A methionine on the face of a helix, with a proline nearby and charged side chains around it, marks this site on the TGS domain of threonine–tRNA ligase from Bdellovibrio bacteriovorus.

The target's sequence is: LMSQITIILPDNSTKVFDHEPTALEVAMSIGPRLAKETLGAKLNGSTEISDLRTVLKDQTKVALVT

The starting design, an 84-residue helical minibinder, is: MKKKLSKKELEEYDRNMMEMYRLVSESGGAREFMAILARLGSPFFDKAEENPEIFKKYLEKAKNAPPEERLRILEEMLKELGLR

Predicted structure:
């Protein structure tokens, strides 16, 4: 058995981590160009932009803001 | 004036950055690496892009080091890049 955190992307694909990632880590897991360009994240359909340092919980839907 | 990287050079840099991320993450240092990047922002990316030989040197050092040393090696790279 293993503990894992699943982050949901806007196209409903997923990224799986062995810890709670920050929004920046999600961006880096996609690519370093995206990580450099990402300014924040919208979570679970919110219009509010969350800081890159925000720690994400399992099953969070993330839209990265560039 | 800053040196511009070619498309090929940027692609190599991107591959090397992803490898460094994977190496540090294997040692359990992913959160700490990301905290460093969030604090430094684009200056980190700019310095690493401008100094590919420094970045490549420390990537090779990290590849050849035990997992517990990889975060320290990252910190050494930051110092040589002038970011710490």
């Amino acid at each position: 058995l293993m503990s894992q955190i699943t982050i949901i992307l806007p196209d409903n694909s997923t990224k799986v981590f062995d810890h709670e990632p920050t929004a920046l880590e999600v961006a880096m897991s996609i690519g370093p160009r995206l990580a450099k360009e990402t300014l924040g994240a919208k979570l679970n359909g919110s219009t509010e932009i969350s800081d890159l340092r925000t720690v994400l919980k399992d099953q969070t839907k993330v839209a990265l803001v560039t | 004036m800053k040196k511009k990287l070619s498309k090929k050079e940027l692609e190599e840099y991107d591959r090397n950055m992803m490898e460094m991320y994977r190496l540090v993450s294997e040692s359990g240092g992913a959160r700490e690496f990301m905290a460093i990047l969030a604090r430094l922002g684009s200056p980190f990316f700019d310095k690493a892009e401008e100094n590919p030989e420094i970045f490549k040197k420390y990537l090779e050092k990290a590849k050849n080091a035990p997992p517990e040393e990889r975060l320290r090696i990252l910190e050494e790279m930051l110092k040589e890049l002038g970011l710490r």

All structures and binding outcomes here are computed, and none is measured. Each round makes substitutions in the best binder so far, called the baseline.

What does F45Y do in the binder's third helix?

The modelled interaction gets slightly stronger, and Y45 enters the baseline. F45 rests against the target's M28, A35 and K36, whereas tyrosine keeps only K36. Its hydroxyl may suit the polar surroundings of that lysine, but the contacts do not clearly explain the gain.

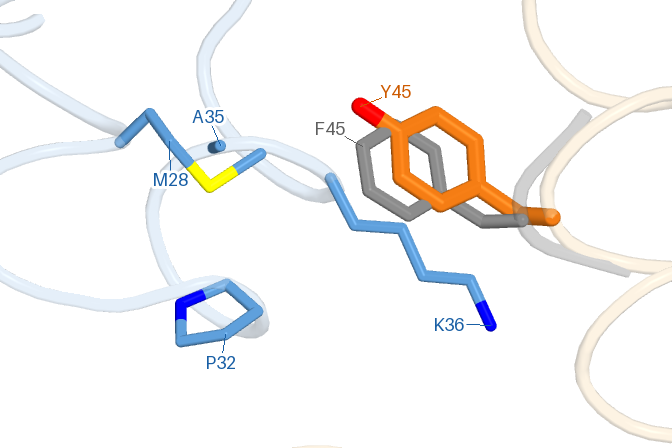
F45Y beside target M28, P32, A35 and K36, with the old side chain gray, the new one orange and the target's residues blue. Each close-up shows one of several predicted models, with close polar atoms joined by dashes; only those that persist from model to model count as bonds in the text.

How does M18D fare in the first helix?

It gives a poorer predicted binder, so M18 stays. The methionine lies against target M28, G31 and P32, while aspartate only grazes M28 and P32. A short, charged side chain probably covers this largely nonpolar patch badly, and a new contact between binder Y13 and target R33 does not compensate.

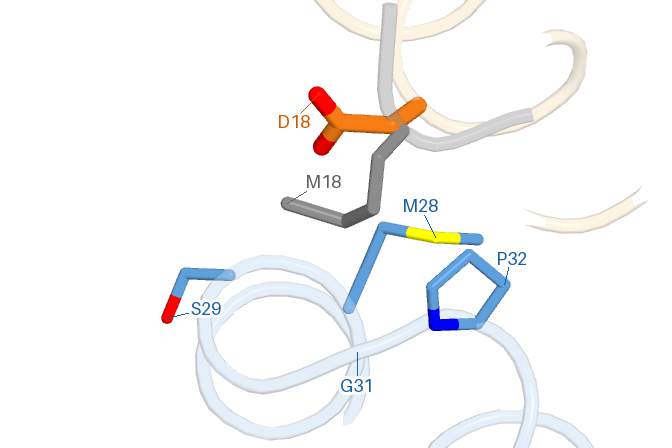
M18D near target M28, S29, G31 and P32.

What comes of A38Y/A48V?

The modelled interaction gets much stronger, and both substitutions are carried forward. In the second helix, A38 touches target R53 and makes a backbone hydrogen bond to it; Y38 lacks that bond but spreads over both L52 and R53. Position 48, in the third helix, has no consistent target contact before or after. Elsewhere, binder Y45 gains target A35, and binder E49 loses a salt bridge to target R33. The tyrosine is the more visible change, but this round cannot apportion the credit.

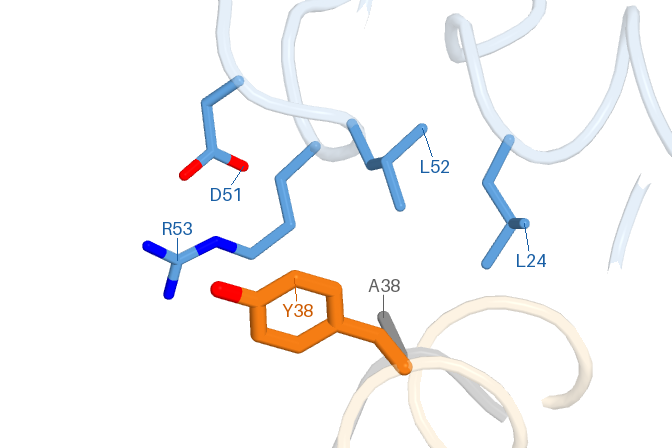
A38Y among target L24, D51, L52 and R53.

Where does Y38A/K47A leave the design?

Predicted binding is about the same, and the baseline stands. A38 gives up target L52 and regains the backbone hydrogen bond to R53, while position 47 makes no lasting target contact either way. Smaller contacts shift around binder D14, M18 and Y45. Unless K47A masks a loss, the tyrosine is dispensable, which suggests that V48 matters more than its contacts imply.

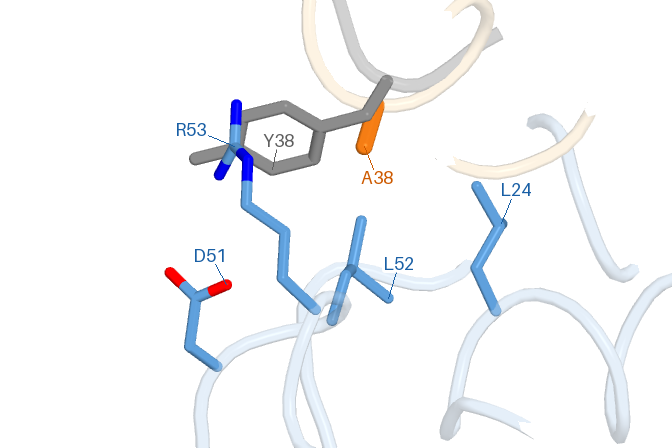
Y38A with target L24, D51, L52 and R53.

And Y38Q, at the same position?

This is a much poorer predicted binder, and Y38 is retained. Glutamine touches and hydrogen-bonds to target R53 but leaves L52. Binder M18 also loses target P32, and binder E49 loses its salt bridge to target K36. Since alanine manages without L52, that missing contact alone is an unlikely cause; a flexible polar side chain here may instead unsettle the wider interface.

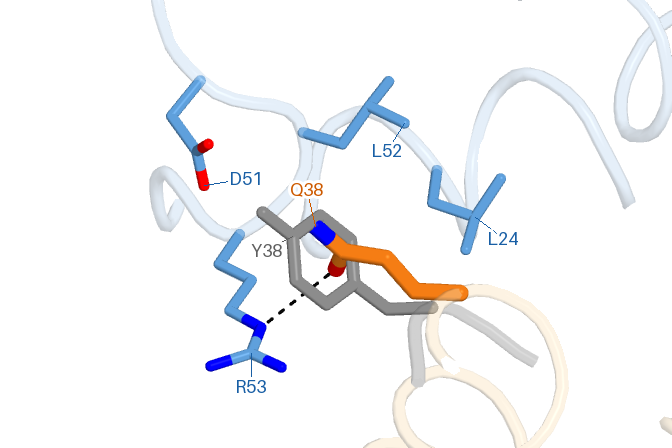
Y38Q next to target L52 and R53.

What happens with M18Y/Y38Q?

The modelled interaction gets far weaker, and neither substitution is kept. In the baseline, M18 covers target M28, S29 and P32, and Y38 covers L52 and R53. The variant cannot be placed reliably on the target, so its contacts are unknown. Y38Q is very costly alone, leaving the effect of M18Y unresolved.

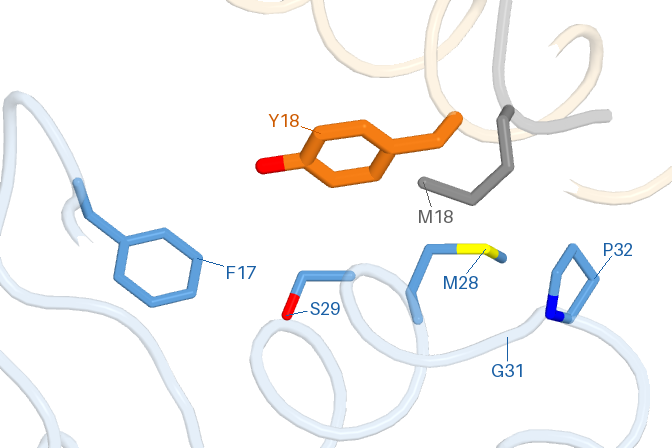
M18Y with target F17, M28, S29, G31 and P32.

How does Y38A/Y45F compare with the baseline?

It comes out roughly level in predicted binding, so the baseline is unchanged. A38 again trades target L52 for the backbone hydrogen bond to R53, and F45 reaches target M28 as well as A35 and K36. Binder R31 picks up target H19.

This variant differs from the starting design only by A48V, so that substitution appears sufficient for much of the gain so far. Valine may improve the packing of the binder's own helices, though the target contacts cannot establish this.

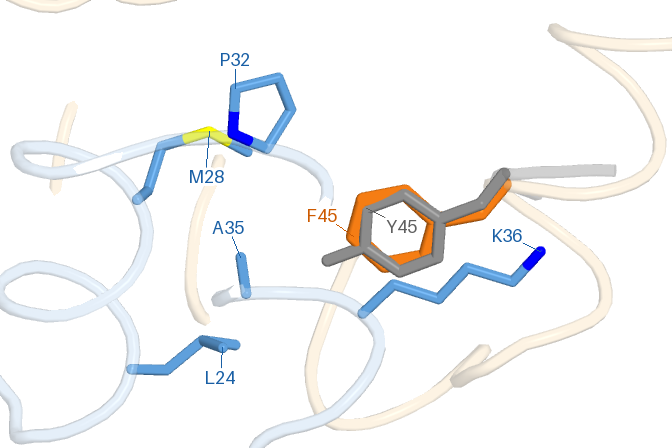
Y45F alongside target L24, M28, P32, A35 and K36.

What is the effect of L37M/Y45W?

The result is a far poorer predicted binder, which is set aside. Beforehand, L37 in the second helix brushes target L24 and M28, and Y45 lies against A35 and K36. Afterwards there is no dependable bound arrangement. Tryptophan may be too bulky for a space that accepts phenylalanine and tyrosine, but L37M could also be responsible.

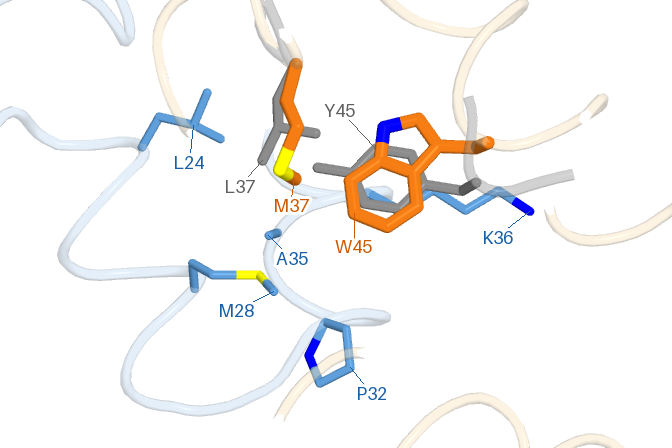
L37M/Y45W near target L24, M28, P32, A35 and K36.

What about D14V/M17F, both in the first helix?

The modelled interaction weakens sharply, and the baseline holds. D14 touches target P32 and forms a salt bridge with R33, while M17 sits against M28 and P32. The variant's placement is too uncertain to read contacts from. Valine cannot pair with the arginine's charge, and a rigid ring may fit less well than flexible methionine, but the two effects are not separated.

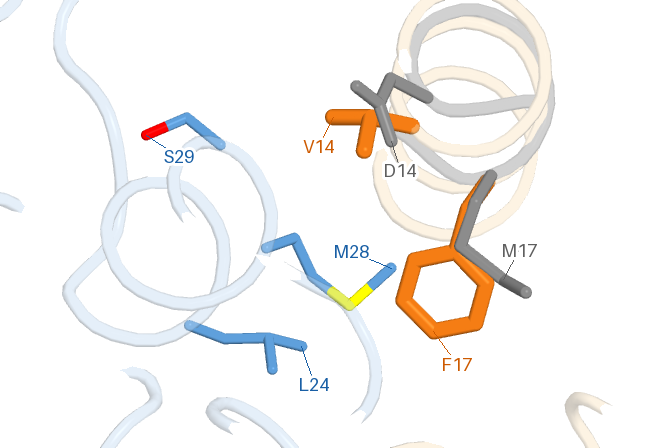
D14V/M17F with target L24, M28 and S29, the old binder laid onto the new pose.

How does the design respond to A30Y/E49D?

It becomes a much poorer predicted binder, and both substitutions are dropped. A30, in the second helix, scarcely reaches target H19 and E25, whereas Y30 presses against both. Shortening E49 to aspartate moves its salt bridge from target K36 to R33. Binder L37 and Y45 also gain target M28, so added contact is no guarantee of improvement. Crowding at position 30 or the changed charge pairing might be the cause; the contacts do not settle it.

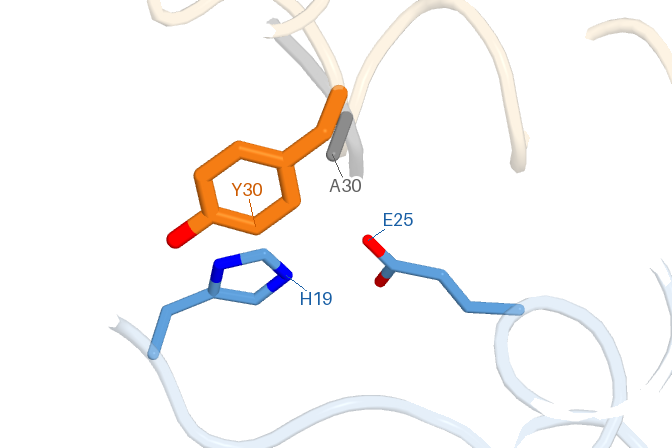
A30Y beside target H19 and E25.

Does D46W change the prediction?

The modelled interaction stays about as strong, and D46 remains in the baseline. This third-helix aspartate forms a salt bridge with target K36, which tryptophan only skims. Binder D14 and M18 gain contacts with target R33 and G31 respectively, while binder Y45 loses target A35. The salt bridge seems expendable, perhaps because binder E49 still pairs with the same lysine.

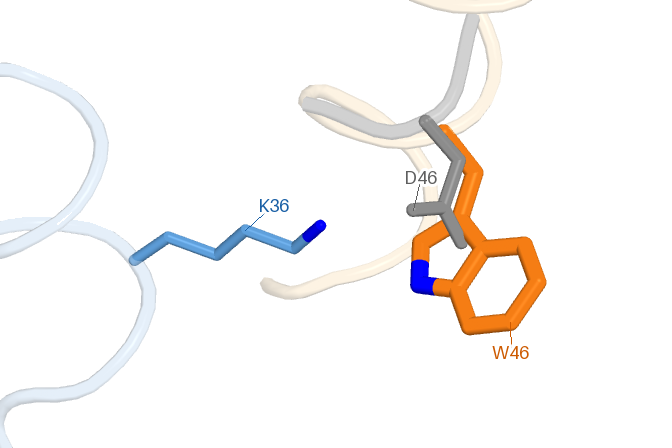
D46W next to target K36.

What follows from Y21H/A30V?

A far weaker modelled interaction follows, so the pair is discarded. Y21, in the first helix, hydrogen-bonds to target E25 and lays its ring across E25, M28 and S29, while A30 sits at the fringe of H19 and E25. The variant has no trustworthy docking position. Histidine may lack tyrosine's reach, or valine may crowd the interface. Both variants that enlarge position 30 fare badly, but each carries another substitution.

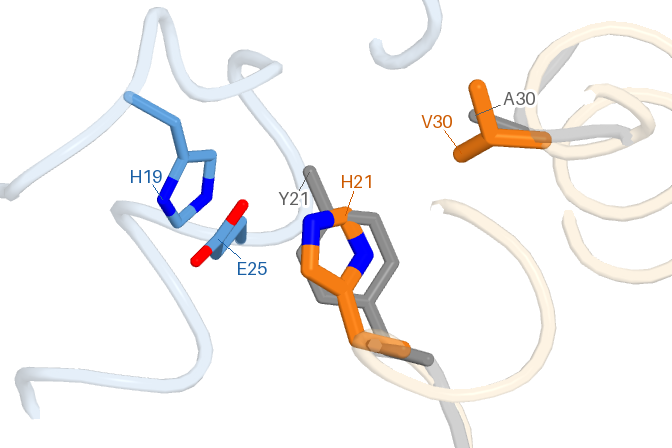
Y21H/A30V with target H19 and E25, the old binder superimposed on the new pose.

How does S27A/Y45F turn out?

It is a better predicted binder and becomes the baseline. Position 27, in the first helix, has no persistent target contact as serine or alanine. F45 keeps the contacts of Y45 with target A35 and K36 and adds P32. Phenylalanine may sit well against the nonpolar proline ring, and alanine may steady the helix. Since F45Y is slightly favorable in the starting design, the gain cannot be read as a general preference for phenylalanine.

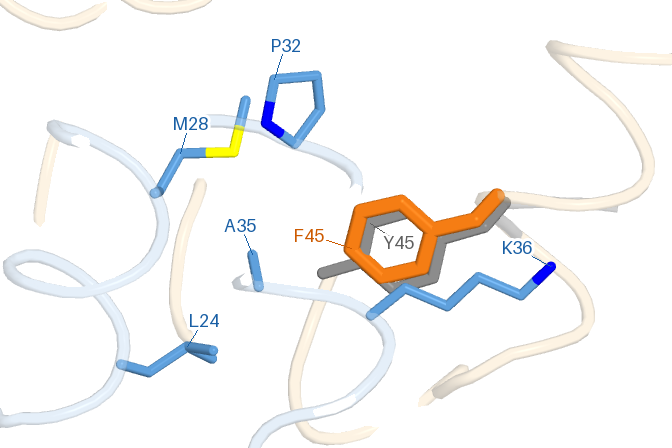
Y45F among target L24, M28, P32, A35 and K36.

What does S42D do in the third helix?

The modelled interaction gets much weaker, and S42 stays. Serine and aspartate both make only glancing contact with target K36, so the added charge earns no salt bridge, and binder F45 loses target P32. Aspartate may disturb the local helix or be costly to strip of water, but these small contact changes hardly explain so large a drop.

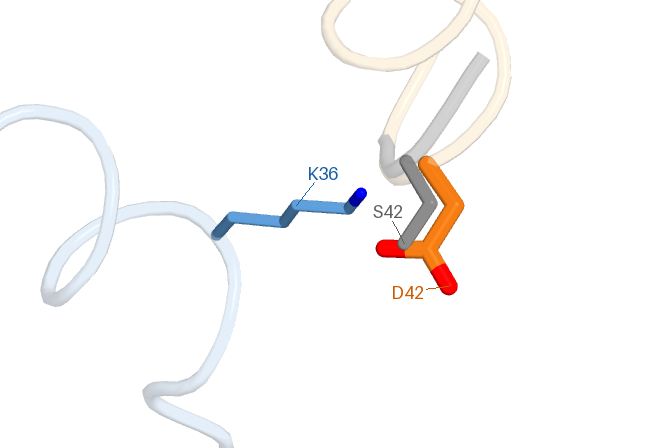
S42D near target K36.

And what of M34H/Y38E in the second helix?

This gives a far poorer predicted binder and is not adopted. In the baseline, M34 nestles against target L24, E25 and M28, while Y38 covers L52 and R53 and now hydrogen-bonds to R53. No reliable complex emerges for the variant. Glutamate could in principle pair with the arginine, but making both positions more polar probably sacrifices nonpolar packing. Neither substitution can be blamed alone.

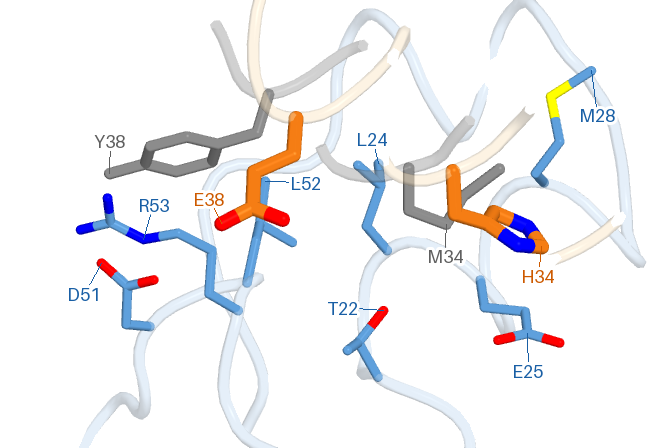
M34H/Y38E with target L24, E25, M28, L52 and R53.

Which design is best overall?

It carries S27A/A38Y/A48V, with position 45 back at phenylalanine, and is a far better predicted binder than the start, with a confidently modelled interface. Its sequence is: MKKKLSKKELEEYDRNMMEMYRLVSEAGGAREFMAILYRLGSPFFDKVEENPEIFKKYLEKAKNAPPEERLRILEEMLKELGLR

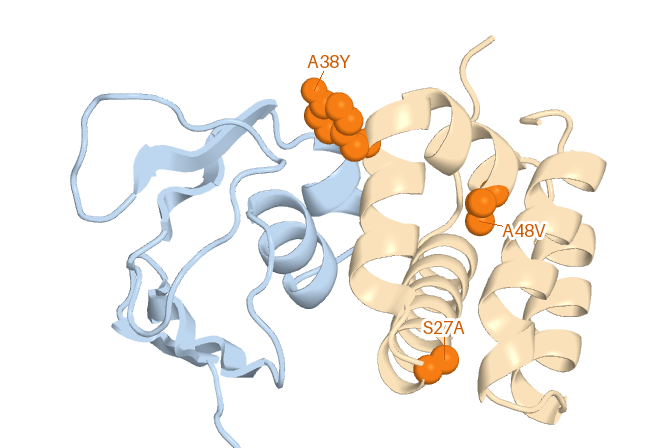
The final complex, with the target pale blue, the binder pale orange and the S27A/A38Y/A48V side chains as orange spheres.

So what does this target want from a binder?

The predictions favor nonpolar cover over target M28 and P32, supplied by binder Y13, M17, M18, Y21, M34, L37 and F45. Around that patch, binder D14 pairs with target R33, and binder D46 and E49 with target K36, although D46 appears replaceable. Binder Y21 hydrogen-bonds to target E25, and binder R31 to the backbone of target E20.

Within the binder, they favor phenylalanine or tyrosine at 45, tyrosine or alanine at 38, and valine at 48, even though it has no steady target contact. Alanine at 27 is favored together with F45. They argue most directly against aspartate at 18 or 42 and glutamine at 38. Keeping D14, M17, Y21, M34, L37, E49 and a small residue at 30, and avoiding tryptophan at 45 and glutamate at 38, also looks prudent, though that advice rests on paired substitutions.